Student: The target is a tetratricopeptide repeat-containing protein from Micromonospora haikouensis.

Target sequence: MYLNRTLRLVPTTKVRDRATYVIRRASAQAQLGEADHAASLLAEAIPLIREAPSERNLRRVVRARQRLPFTKIDPRARALDAQLATLGA

Starting binder: SLKEIRKELEEFRSELDQDKELIALLKAQGNTELAILFEKFRKKVKKEVEEEEKEVEEEEKEEAAEEQ

Predicted starting complex, target first:
Amino acid sequence: MYLNRTLRLVPTTKVRDRATYVIRRASAQAQLGEADHAASLLAEAIPLIREAPSERNLRRVVRARQRLPFTKIDPRARALDAQLATLGA
Amino acid sequence: SLKEIRKELEEFRSELDQDKELIALLKAQGNTELAILFEKFRKKVKKEVEEEEKEVEEEEKEEAAEEQ
């Protein structure tokens, strides 16, 4: 996947909106009981937030992560939390 | 390449259309607030993706014309 080239052609505001969309999709999946899928979607949002930094999206992704039904020792939670830490949250 | 960018945009647009079913499931569960927010933003992002697809398509046509 050539994400870097796509980002060069896409204005920052559109990348920010895509990050918001992916986070909202993750929240929807979590509400339907698909926690693994929700975690994967939050992980996909992280590079988008990094490319188009947004305090609101940062708060959204952190809140969505907190609502996932994982214990703190769950490998899925630890992997996602490591990725979130790269955003400086 | 422009071809790869367009394929990624088309795949994302297809995912946006598929999410209509996800929104319907949220409504069926009574999660109307999340469904409304998600549907509103899905339409916004779909329009943005369609605009980007047109821009990429025009760039591809310009590249093809330059090769002739």

Tutor: Every structure and outcome here is computed by a model, and none is measured.

Student: What does the design with L9V and F12D do?

Tutor: It is predicted to impair binding severely. In the binder's first helix, Phe12 lies against target Arg18 and Tyr21, while Leu9 only grazes Arg18. The variant cannot be placed reliably. Losing the ring is a plausible cause, though the substitutions are not separated.

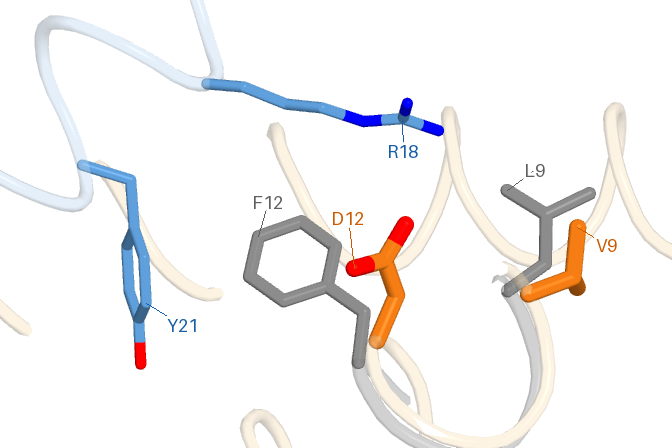
L9V and F12D, overlaid on the earlier pose by target Arg18 and Tyr21, with old side chains gray, new ones orange and target residues blue. Here and below, any dashes link polar atoms that lie close in one sampled model; some don't hold up in repeat predictions, and the text doesn't count them.

Student: And F38L, in the second helix?

Tutor: That design is inferior by the score. Binder Phe38 nestles among target Tyr21, Arg24, Arg25 and Ala28. With leucine the binding mode is uncertain, perhaps because a smaller side chain cannot span that surface.

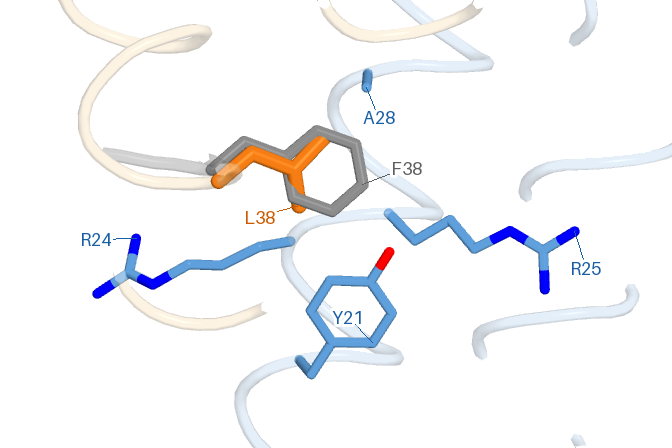
F38L beside target Tyr21, Arg24, Arg25 and Ala28.

Student: What about E59T, farther along that helix?

Tutor: It is predicted to impair binding. Binder Glu59 just brushes target Leu9, and threonine makes no lasting contact. So faint a touch hardly explains the result.

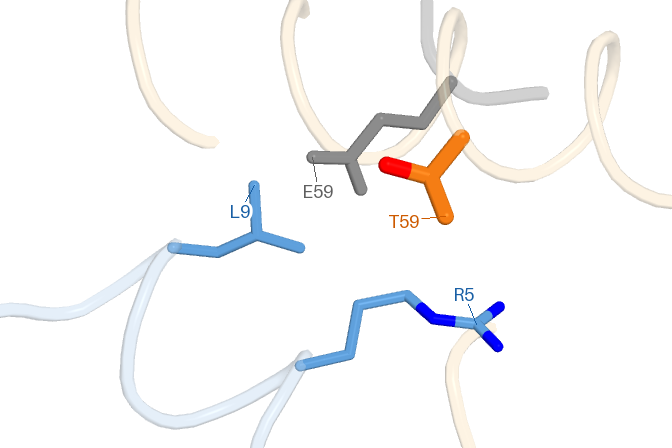
E59T near target Arg5 and Leu9.

Student: Suppose L22M accompanies F38L?

Tutor: By the score, the pair is inferior. Binder Leu22, in the first helix, rests on target Ala28, Gln29 and Leu32, but the variant has no dependable placement. F38L already loses alone, so methionine's own effect is unclear.

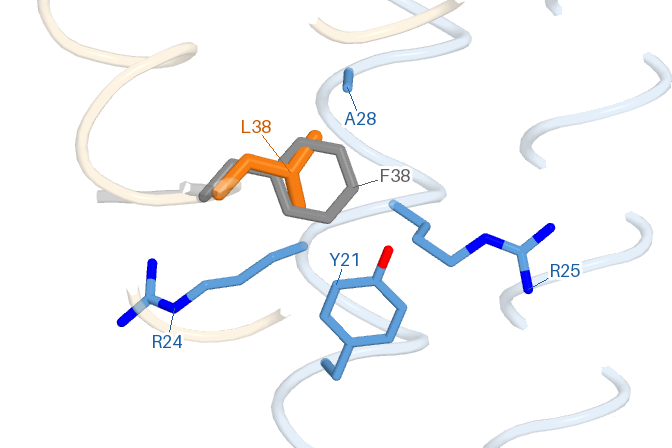
F38L, from the paired design, with target Tyr21, Arg24, Arg25 and Ala28.

Student: How does L9I fare?

Tutor: Binding is predicted to be impaired. Binder Leu9 scarcely reaches target Arg18, yet isoleucine leaves the complex ill-defined. Contacts say little here; possibly branching near the backbone suits the helix less well, as it might with valine.

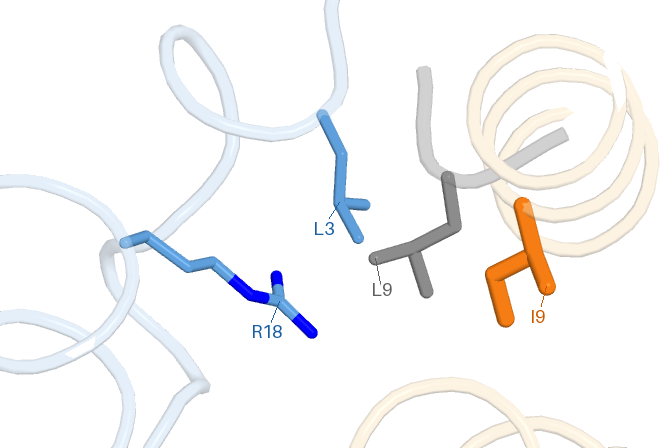
L9I near target Leu3 and Arg18.

Student: What happens with N31Q and F41Y?

Tutor: The design is inferior by the score. Asn31, in the binder's loop, skims target Gln31, and second-helix Phe41 covers target Asp17, Thr20, Tyr21 and Arg24. One substitution lengthens an amide and the other adds a hydroxyl, but the resulting pose is too doubtful to blame either.

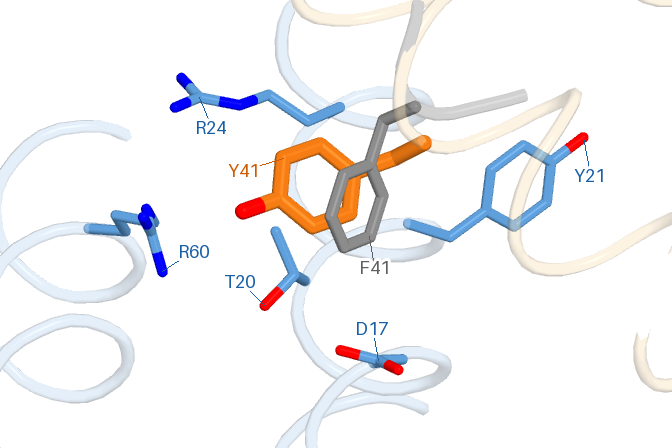
F41Y among target Asp17, Thr20, Tyr21 and Arg24.

Student: And D19K, in the first helix?

Tutor: That is predicted to impair binding greatly. Binder Asp19 hydrogen-bonds to target Tyr21 and forms a salt bridge with Arg25. Lysine would bring positive charge toward that arginine, which may be why no convincing pose emerges.

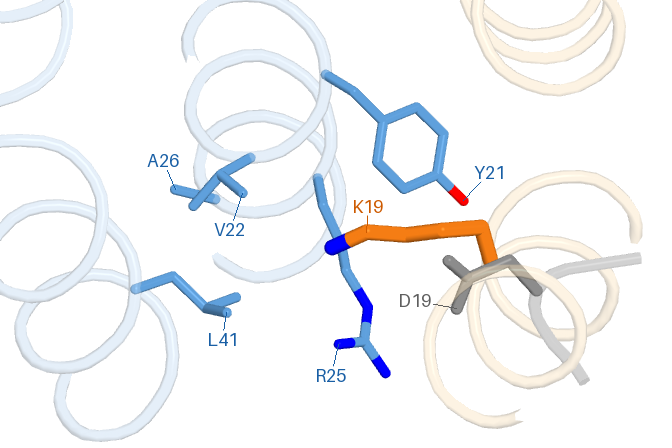
D19K, superimposed on the earlier pose near target Tyr21 and Arg25.

Student: What does L26A do?

Tutor: It is far inferior by the score. Late in the binder's first helix, Leu26 sits against target Ala28, Gln31 and Leu32. Alanine is probably too short to cover this largely nonpolar patch, and the docking becomes unreliable.

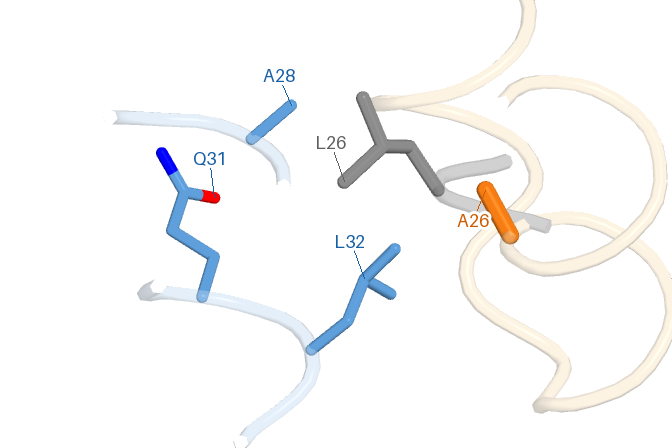
L26A facing target Ala28, Gln31 and Leu32.

Student: And E51A, in the second helix?

Tutor: The prediction is that it impairs binding. Binder Glu51 makes a salt bridge with target Lys14, which alanine cannot do. The binder's position becomes uncertain, suggesting that this charge pair helps hold it.

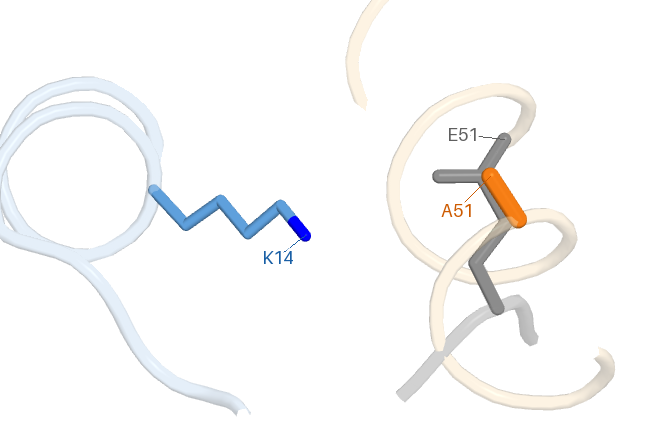
E51A opposite target Lys14.

Student: What about its neighbors, with E48A and E52Q?

Tutor: Together they are inferior by the score. Binder Glu48 touches target Lys14 and the like-charged Asp17, while Glu52 touches Lys14 and pairs with Arg18. No trustworthy arrangement remains. Removing two acids may cost more attraction than it relieves repulsion.

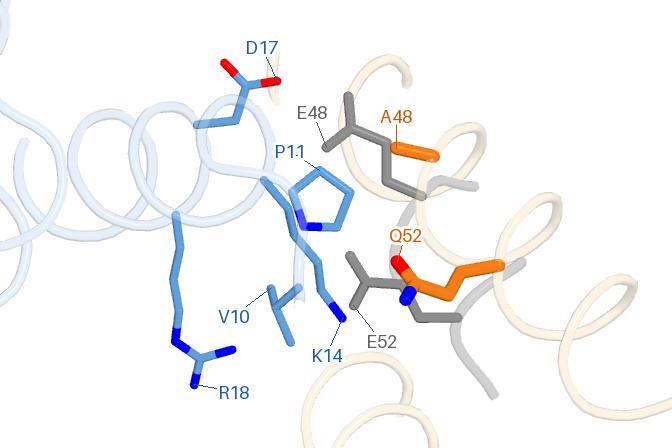
E48A and E52Q near target Lys14, Asp17 and Arg18.

Student: How does F41E turn out?

Tutor: It is predicted to improve binding greatly, and becomes the working design. Binder Glu41 keeps phenylalanine's contacts with target Thr20 and Tyr21, gives up the one with Arg24, and lies near the like-charged Asp17. Elsewhere, binder Asn31 gains a hydrogen bond to target Gln31, and binder Lys44 loses its salt bridge with Asp17.

Student: Why would that help?

Tutor: The contacts don't explain it. An acid may suit an arginine-rich face better than either aromatic ring, but no new salt bridge confirms that.

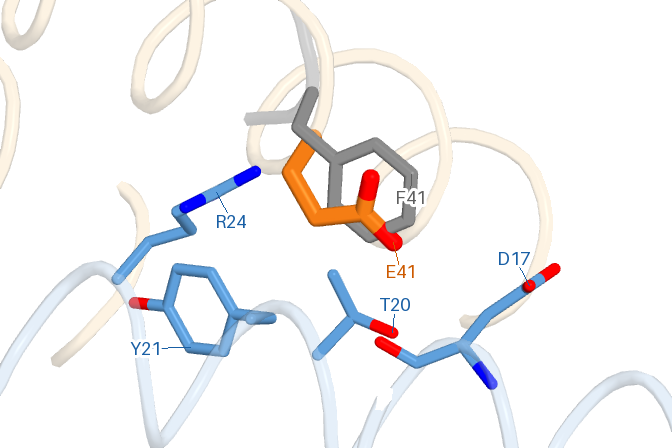
F41E with target Asp17, Thr20, Tyr21 and Arg24.

Student: On that background, what do F12Y and L34A do?

Tutor: By the score, they are inferior to the working design. Binder Tyr12 keeps target Arg18 but loses Tyr21. In the second helix, Leu34 meets target Ser27 and Gln31, whereas alanine hardly reaches Gln31. Binder Leu26 picks up Gln31, and Asp19 sits less snugly against target Arg25. Thinner packing at either substituted site could be responsible.

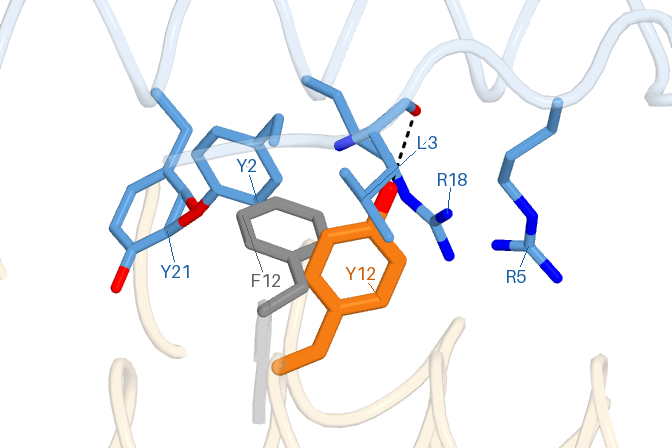
F12Y near target Arg18 and Tyr21.

Student: And L26P with E62Q?

Tutor: A large impairment of binding is predicted. Binder Leu26 now leans on target Ala28 and Leu32, while second-helix Glu62 has no persistent partner. The variant's placement is unresolved. Proline is the likelier cause, since it disrupts helices and, like alanine, lacks leucine's reach.

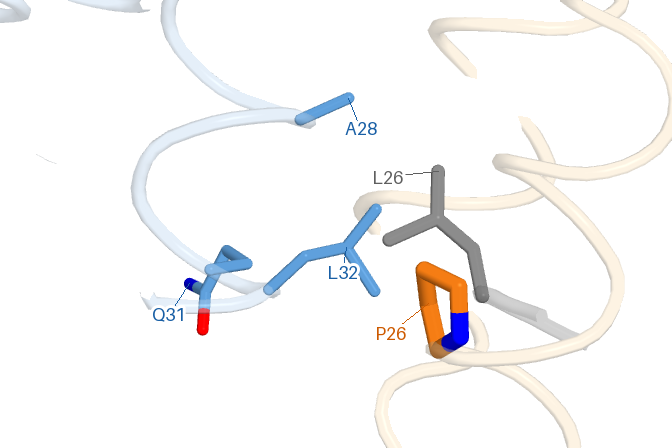
L26P by target Ala28, Gln31 and Leu32.

Student: What does E48F give?

Tutor: A design that is far inferior by the score. Binder Glu48 lies against target Lys14 and Asp17; with phenylalanine, the model settles on no clear pose. Despite the nearby aspartate, this charged patch seems to prefer glutamate to a nonpolar side chain.

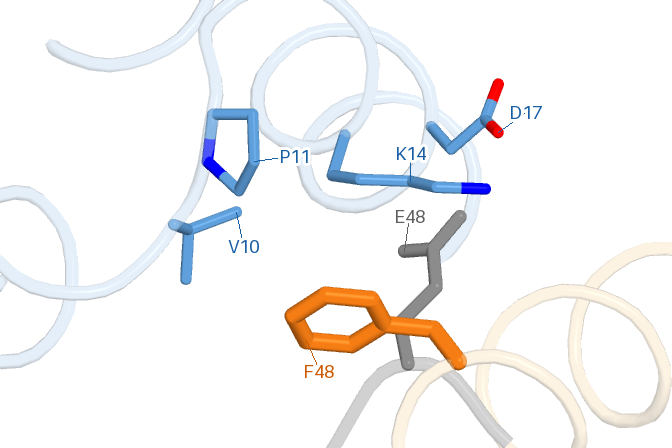
E48F near target Lys14 and Asp17.

Student: What about E15G with F38N?

Tutor: They are predicted to impair binding sharply. First-helix Glu15 only grazes target Tyr21 and Arg25 in this comparison, and glycine just skims Tyr21. Binder Asn38 retains only Arg24, losing Tyr21, Arg25 and Ala28. Binder Ile5, Phe12 and Leu22 gain contacts, though Leu22 loses target Gln29. The missing ring probably matters, as with F38L, and glycine may also loosen the helix.

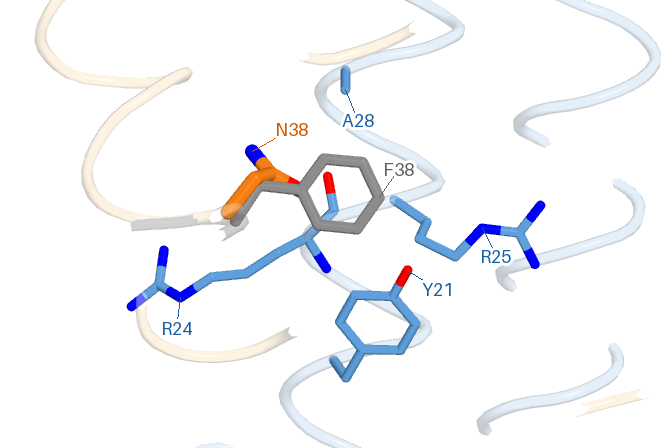
F38N amid target Tyr21, Arg24, Arg25 and Ala28.

Student: And L9F with E59I?

Tutor: The score rates that design inferior. Binder Leu9 lightly touches target Arg18, and Glu59 brushes target Asn4 and Arg8. Neither replacement holds a contact, although binder Lys44 regains its salt bridge with target Asp17. These small shifts leave the outcome unexplained.

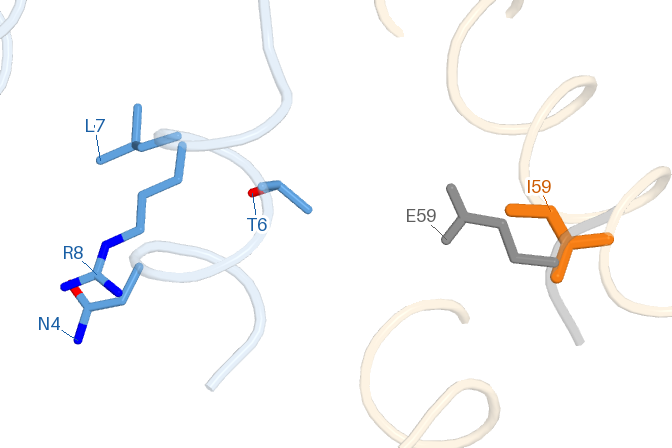
E59I near target Asn4 and Arg8.

Student: How do F12W and N31F fare?

Tutor: They are predicted to improve binding, and both join F41E in the working design. Binder Trp12 keeps target Arg18 and Tyr21 and adds Val22. In the loop, Phe31 trades a hydrogen bond to target Gln31 for packing against Gln31 and Leu32. Binder Leu22 gains target Ala28, while Asp19 loses some contact with Arg25. Broader nonpolar coverage is a reasonable explanation, but neither substitution can be credited alone.

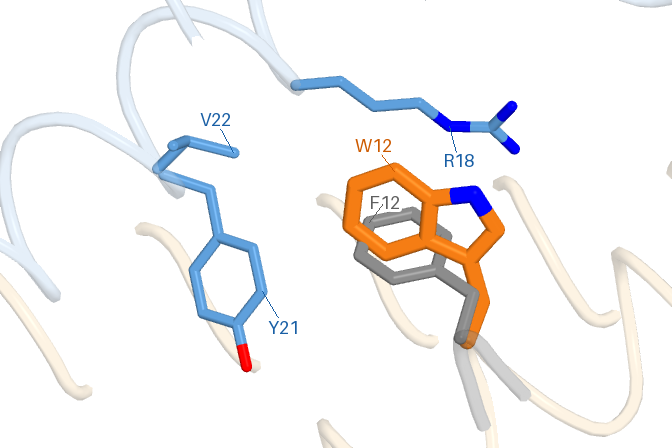
F12W against target Arg18, Tyr21 and Val22.

Student: What does E15K do?

Tutor: It is about level by the score, so the working design keeps Glu15. Here that glutamate forms a salt bridge with target Arg25. Lysine still lies along the arginine despite their like charges, and binder Glu59 gains a salt bridge with target Arg8. Either that compensates, or charge matters less here than at binder position 19.

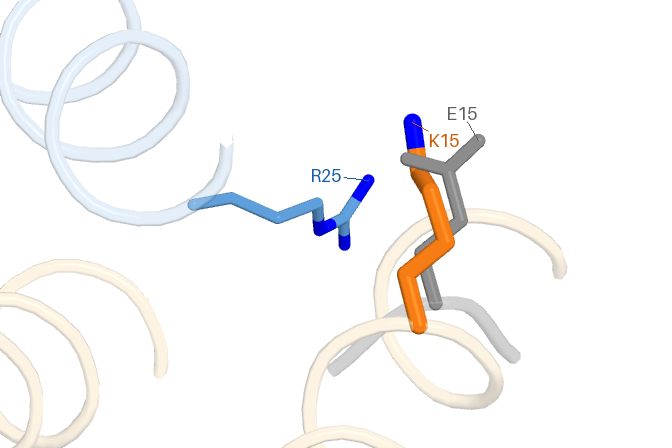
E15K beside target Arg25.

Student: Which design is best overall?

Tutor: The one carrying F12W, N31F and F41E. It is far superior to the start by the score, and its interface is confidently predicted.

Final binder: SLKEIRKELEEWRSELDQDKELIALLKAQGFTELAILFEKERKKVKKEVEEEEKEVEEEEKEEAAEEQ

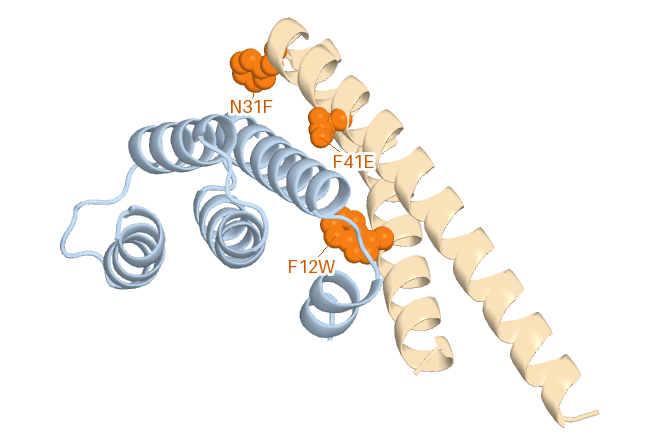
The final complex, with the target pale blue, the binder pale orange and the substituted side chains as orange spheres.

Student: So what does this target want from a binder?

Tutor: The predictions favor large nonpolar side chains along the target helix running from Arg18 to Leu32. Binder Phe38 covers Tyr21 through Ala28, and Leu26 covers Ala28 and Leu32, with Leu22 and Leu34 alongside. Trp12 and Phe31, favored as a pair, extend that coverage toward either end.

They also favor acids facing the target's basic residues: binder Asp19 at Arg25, Glu48 and Glu51 at Lys14, and probably Glu52 at Arg18. Binder position 41 prefers glutamate to phenylalanine for unclear reasons, and position 15 tolerates lysine.

They argue against shrinking binder positions 26 and 38, reversing the charge at 19, removing the acids near target Lys14 and, probably, putting proline or glycine in the first helix. Even binder Leu9 and Glu59, with their faint contacts, are best left alone, since every design that changes them is inferior by the score.